The binder, a nanobody, covers a patch of strands and flanking loops on a DUF2190 family protein from Gammaproteobacteria. Leucine, proline and aromatic side chains line the strands alongside a glutamate, while the loops carry mostly small or polar residues.

Target sequence: MAKNYVSTGSQHTFVAPAGGVTSGKPVKIGALTVVPLESAAAGEEFSGALGGVWLLPCDTALTLGAAVKWDGAKLVADTTKDADDFGKLLSGGASGYAEALIVQ

Starting nanobody: QVQLQESGGGLVQAGGSLRLSCAASGSISSISVMGWYRQAPGKEREFVATISSFGLPNYADSVKGRFTISRDNAKNTVYLQMNSLKPEDTAVYYCAVLEPSGGGPRRIKQYWGQGTQVTVSS

In silico complex, binder last:
């Protein structure tokens, strides 16, 4: 039995960066893609998801399976400059929203 | 079942303003997205604006800066403030609720209202 197990790694407690975090709005913490499960002011602790599938605003041209980044407001093509890595689409974005899987 | 009731449409002169409202009744997910789409005669329905239950908006480029979407989660109601209206904004405006698929292979679930006519005269 491994004695160094801590958690599944599906969630973790973080300190909110400058500007704080908003529940459900992706944030980058270092190299990590995090979706806050709660809102928090800068310097406060919050629980964040490190995986899972999230319903997020999305460029309407993107389709199932596309690699995507987060530009601060919506999921965009992975070729977009100055956007944060996010993951891959599990639905198309034609409606203006998509289901997206976090891929670290 | 989700039922959607739009209101606030009408006739307005170019440069004017209108405010659309849409109330959702029935069972909707707390993580649902509410939004507005429009269809002009002879054109396909197009995305206008959406907002998550967390207040995260998305706008079509053609309306950004002129339209503002907001929602009241307690009332399951979404609003679209339309300013600086142009004749090109003339369309039937549809309220929609978008819900997650629940992890299945199908697309996002979509529920639609009956539409409200917005006509912008020059």
């Amino acid at each position: 039995m491994a004695k160094n197990y801590v958690s599944t790694g599906s969630q973790h407690t973080f300190v909110a960066p400058a500007g704080g975090v908003t529940s459900g709005k992706p944030v980058k913490i270092g190299a990590l893609t995090v979706v806050p499960l709660e809102s928090a002011a800068a310097g406060e602790e919050f629980s964040g998801a490190l995986g899972g599938v999230w319903l997020l605003p999305c460029d309407t041209a993107l389709t199932l399976g596309a690699a995507v980044k987060w530009d601060g407001a919506k999921l965009v093509a992975d070729t977009t400059k100055d956007a944060d890595d996010f993951g891959k689409l599990l639905s198309g974005g034609a409606s203006g929203y998509a289901e997206a899987l976090i891929v670290q | 079942q989700v039922q959607l009731q739009e209101s606030g449409g009408g006739l307005v002169q170019a440069g004017g303003s209108l405010r659309l409202s849409c109330a959702a009744s029935g069972s909707i997910s707390s993580i649902s997205v509410m939004g507005w789409y429009r269809q002009a005669p002879g054109k396909e329905r197009e995305f206008v604006a959406t907002i998550s239950s967390f207040g995260l908006p998305n706008y079509a480029d053609s309306v950004k800066g002129r339209f503002t979407i907001s929602r009241d989660n307690a009332k399951n109601t979404v609003y679209l403030q339309m300013n600086s209206l142009k004749p090109e904004d003339t369309a039937v405006y549809y309220c929609a609720v978008l819900e997650p698929s629940g992890g299945g292979p199908r697309r996002i679930k979509q529920y639609w209202g009956q539409g409200t006519q917005v006509t912008v005269s020059s």

Residues are numbered sequentially along each chain, not by an antibody scheme. The target's strands contribute L55, L56, P57, W70, Y97 and E99, and its loops include G24, K25, C58, A73, S95 and G96. All structures and binding effects here come from a computer model rather than from measurement. The starting design, which the model cannot place reliably, is the first reference, and any candidate that improves on the reference replaces it.

## Candidate 1: S52I

S52I replaces a CDR2 serine that has no assignable contacts. The result is a large predicted gain, and I52 enters the reference. The nanobody now takes a defined position, with I52 against target L56 and P57. A branched hydrocarbon probably suits these nonpolar neighbors better than a small hydroxyl does.

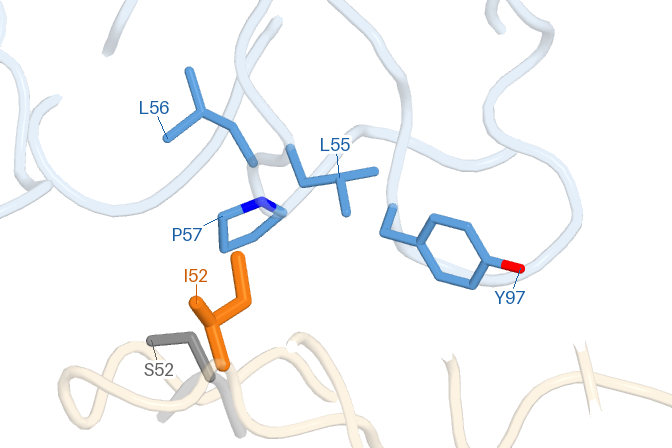
S52I beside target L55, L56, P57 and Y97, with the old side chain gray, the new one orange and target residues blue. These views use one predicted model apiece and draw its polar contacts as dashes; only those that persist from model to model count as bonds in the text.

## Candidate 2: I52S, F54K, G103R

I52S removes the isoleucine lying on target L56 and P57, F54K replaces a ring on target G24, and G103R alters a CDR3 glycine with no lasting contact. The candidate is far less likely to bind, by the model. It has no dependable placement. Restoring serine could explain this, though the other mutations may contribute.

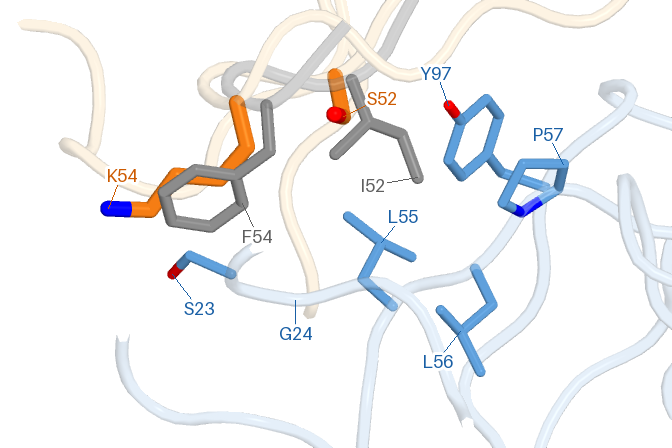
F54K and I52S near target G24, L56 and P57.

## Candidate 3: Q110R

In CDR3, Q110R changes a glutamine that hydrogen-bonds to target Y97. A large predicted loss follows. Arginine finds no stable partner, binder I108 leaves target L55 and E99, and binder V33, I52 and P100 meet L55 instead. The lost bond and this rearrangement may both matter.

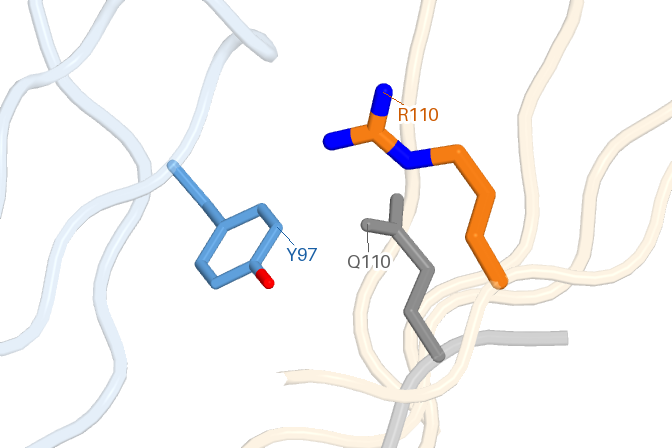
Q110R with target Y97.

## Candidate 4: L56N

The binder's own L56, in CDR2, rests against target K25 and W70, and L56N makes it polar. Predicted binding is essentially unchanged, so leucine stays. Asparagine hydrogen-bonds to target K25 and the A73 backbone, while binder I52 loses target L56. Polar bonds seem to offset the lost packing.

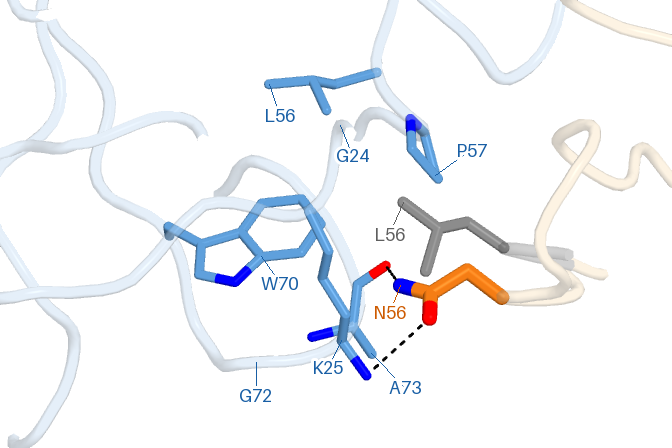
Binder L56N among target K25, W70 and A73.

## Candidate 5: P100V

P100V replaces a CDR3 proline that makes no consistent contact. This candidate is predicted to bind more tightly and becomes the reference. Valine only grazes target L55, but binder L98 now settles against that leucine. The benefit may be indirect, with removal of proline's backbone constraint letting the loop adjust.

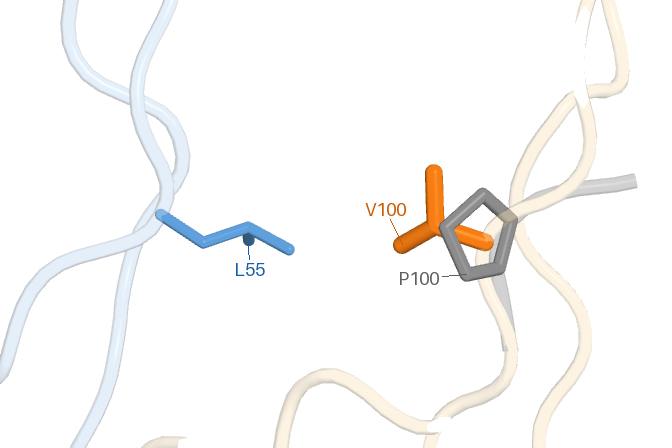
P100V next to target L55.

## Candidate 6: S32F

S32F enlarges a CDR1 serine that brushes target L55. The outcome is a predicted loss. Phenylalanine lies against L55, but binder I52 loses target L56, suggesting that the ring earns its contact at the expense of a more useful one.

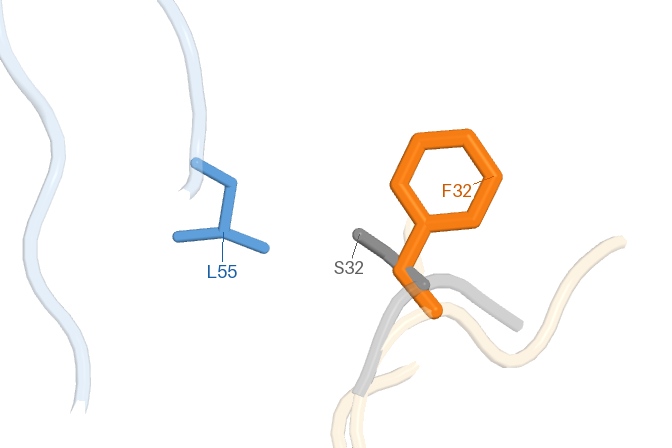
S32F beside target L55.

## Candidate 7: S32N, I52M, L56E

S32N alters the serine skimming target L55, I52M the isoleucine on target L56 and P57, and L56E the leucine on target K25, P57 and W70. The combination is predicted to bind more weakly. N32 remains marginal, M52 adds target L55, and E56 has only a faint contact with target A73. Losing the leucine's packing without asparagine's compensating bonds is a plausible cause, but no mutation is isolated.

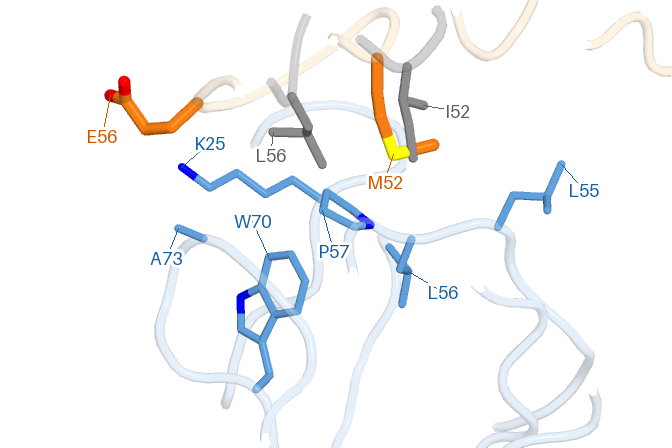
Binder I52M and L56E with target K25, L55, L56, P57, W70 and A73.

## Candidate 8: V33S

V33S swaps out a CDR1 valine that sits against target Y97. By the model, this nanobody is less likely to bind. Serine scarcely reaches the tyrosine, although binder I52 picks up target L55. The aromatic ring probably favors valine's larger nonpolar surface.

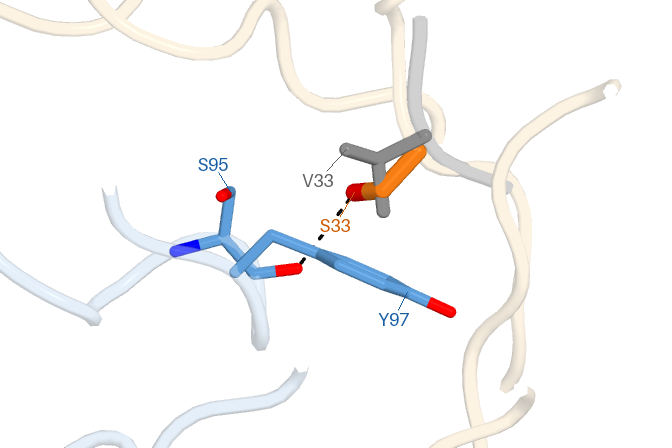
V33S near target S95 and Y97, with the old binder overlaid on the new pose.

## Candidate 9: T50S

T50S trims a methyl group from a CDR2 threonine in light contact with target S95, G96 and Y97. The predicted loss is large. Serine does pack against Y97, but binder Q110 loses its hydrogen bond to that residue. The methyl may help seat the binder here, though the contacts do not fully explain so large an effect.

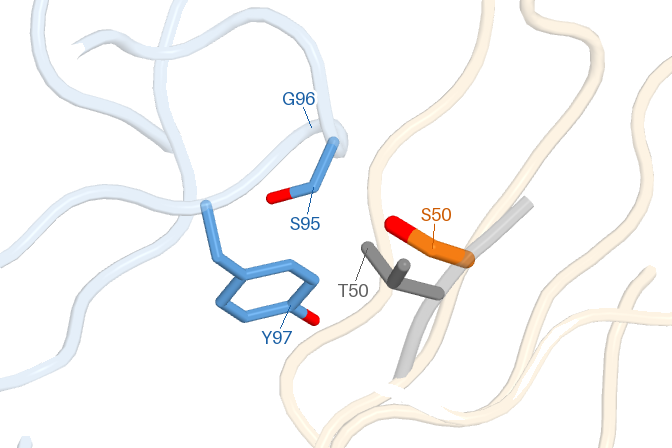
T50S facing target S95, G96 and Y97.

## Candidate 10: L98R

L98R puts a charge where a CDR3 leucine spans target L55 and Y97. The candidate is predicted to bind more weakly. Arginine lies along Y97 and hydrogen-bonds to it, but gives up L55. Binder V33 and T50 gain packing with target L55 and Y97, respectively, while binder L56 loses target W70 and binder I108 loses target E99. Leucine likely fits this nonpolar spot with less disturbance.

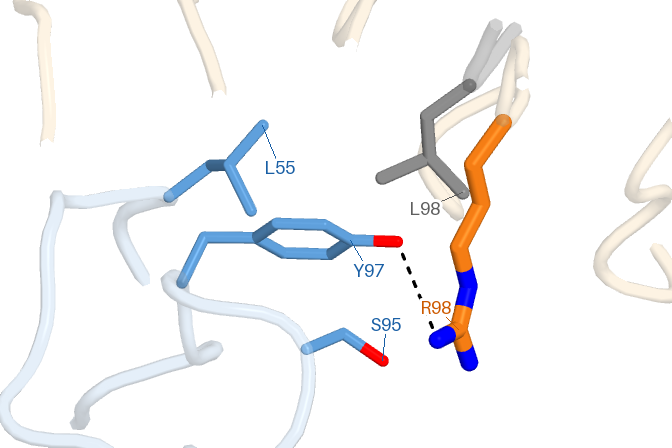
L98R among target L55, S95 and Y97.

## Candidate 11: F54Y

F54Y adds a hydroxyl to the CDR2 ring resting on target G24. It brings a predicted gain and joins the reference. Tyrosine covers target S23 as well as G24, which may outweigh the contact lost between binder L56 and target W70.

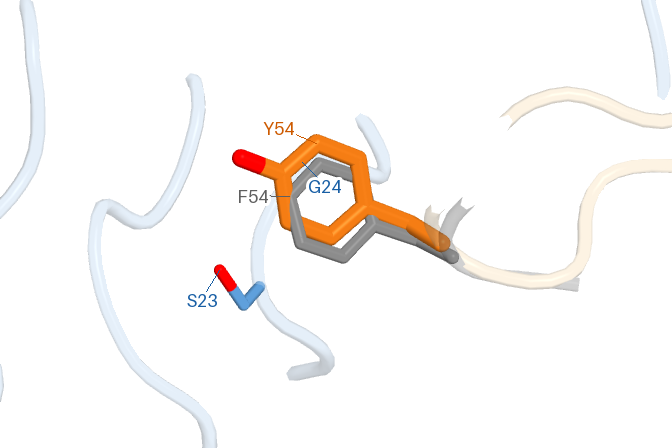
F54Y alongside target S23 and G24.

## Candidate 12: T50V, Y54G, P57Q

Within CDR2, T50V changes the threonine grazing target S95, G96 and Y97, Y54G removes the ring on target S23 and G24, and P57Q replaces a proline just reaching target P57 and A73. The candidate is more likely to bind, by the model, and all three mutations carry forward. V50 presses against target Y97, G54 has no persistent contact, and Q57 remains peripheral. Valine keeps the branching that serine lacks and is less polar than threonine, which may suit Y97, but credit cannot be assigned to it alone.

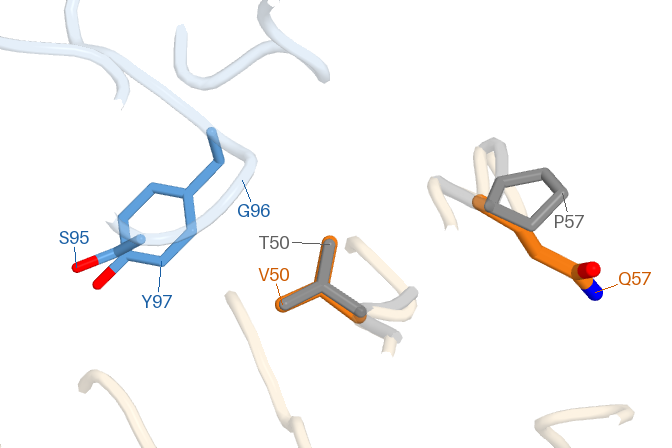
Binder T50V and P57Q with target S95, G96 and Y97.

## Candidate 13: R106Y

R106Y replaces the CDR3 arginine that forms a salt bridge with target E99. The prediction hardly moves, and the reference keeps arginine. Tyrosine holds no contact, so the bridge appears to add little, perhaps because water competes for both charges.

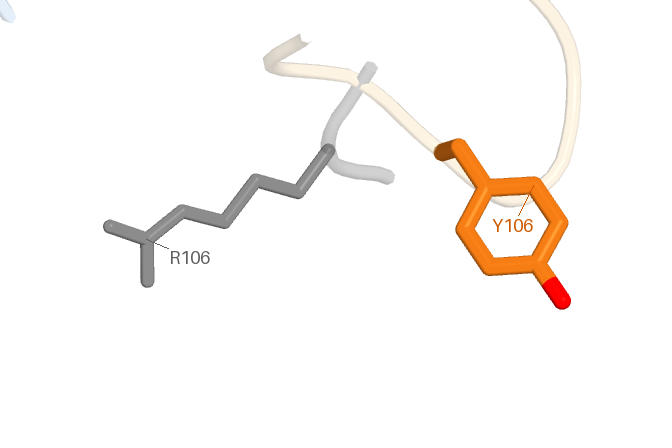
R106Y, with the old binder overlaid on the new pose and no target residue near enough to draw.

## Candidate 14: N58V, R106G, I108T

N58V changes a CDR2 asparagine that rests on target P57 and hydrogen-bonds to the backbone of target C58 and G96. R106G and I108T change the residues that pair with and lean against target E99. Together they give a large predicted loss. V58 touches target P57 and G96 without hydrogen bonds, G106 is disengaged, and T108 only skims E99. Since the salt bridge seems dispensable, the missing backbone bonds and reduced packing at 108 are likelier causes.

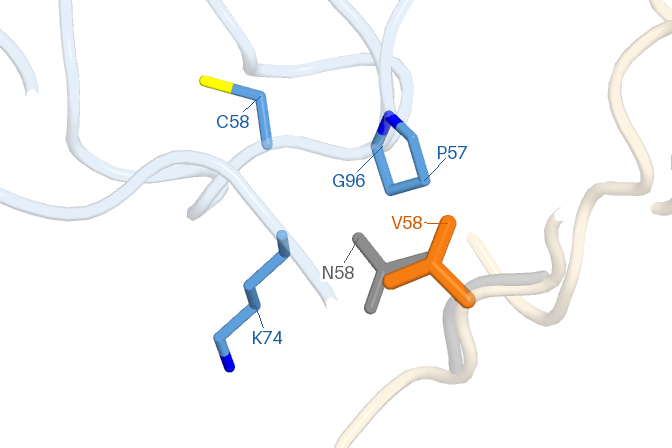
N58V near target P57, C58, K74 and G96.

## Candidate 15: I52Y

I52Y introduces a ring where isoleucine meets target L56 and P57. This nanobody is predicted to bind much more weakly. Tyrosine keeps both partners, adds target L55 and hydrogen-bonds to the target L56 backbone. Binder Q110 regains its bond to target Y97, yet binder V33 and V50 both lose their packing there. The extra bulk probably shifts the valines off the ring.

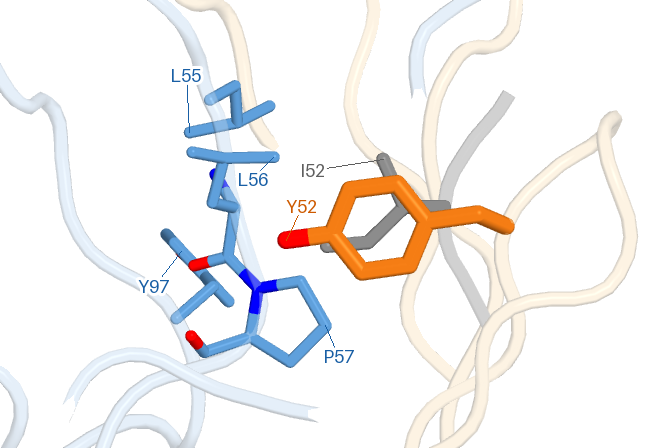
I52Y with target L55, L56, P57 and Y97.

## Candidate 16: L56I, L98R, R106P

L56I reshapes the leucine on target K25, P57 and W70, L98R replaces the one on target L55 and Y97, and R106P removes the arginine paired with target E99. By the model, the candidate is far less likely to bind. I56 loses W70, P106 has no lasting contact, and R98 keeps Y97 but trades L55 for packing and a salt bridge with E99. L98R is already unfavorable alone, and the other mutations may deepen the loss.

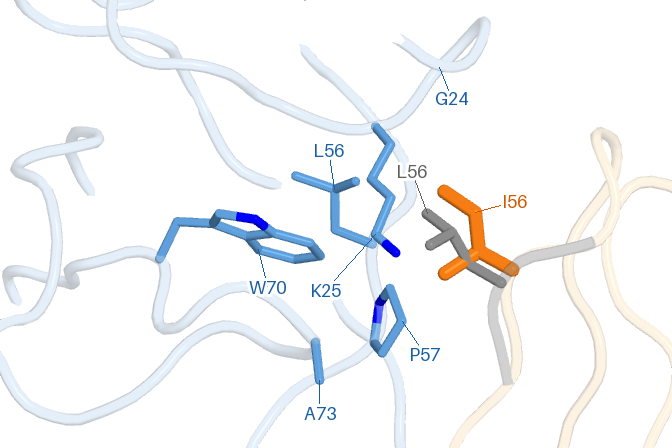
Binder L56I near target K25, P57 and W70.

## The best design

Candidate 12 is the best overall, a large predicted gain over the start, with a confidently modelled interface. It carries T50V, S52I, F54G, P57Q and P100V.

Final sequence: QVQLQESGGGLVQAGGSLRLSCAASGSISSISVMGWYRQAPGKEREFVAVIISGGLQNYADSVKGRFTISRDNAKNTVYLQMNSLKPEDTAVYYCAVLEVSGGGPRRIKQYWGQGTQVTVSS

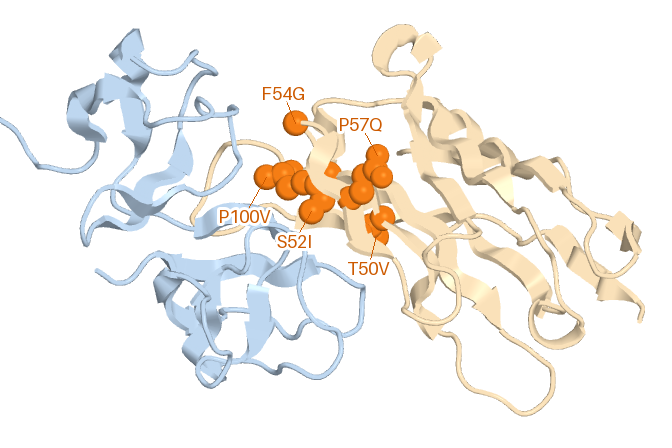
The whole final complex, with the target pale blue, the binder pale orange and side chains that differ from the start as orange spheres.

## What the target wants

The predictions favor medium-sized nonpolar side chains over the strands: binder I52 on target L56 and P57, binder V33 and L98 on target L55 and Y97, and binder V50 on Y97. Valine is preferred to proline at binder position 100. Binder N58 and framework Y37 hydrogen-bond to the target backbone, and framework F47 covers target T60, S95 and G96, although none of these is tested alone.

The binder's edges look more tolerant: 56 accepts asparagine, 106 accepts tyrosine, and 54 can lose its ring, at least alongside T50V and P57Q. The predictions argue against serine at 33, 50 or 52, bulky rings at 32 or 52, and arginine at 98 or 110. They generally favor preserving the central packing over adding contacts that disturb it.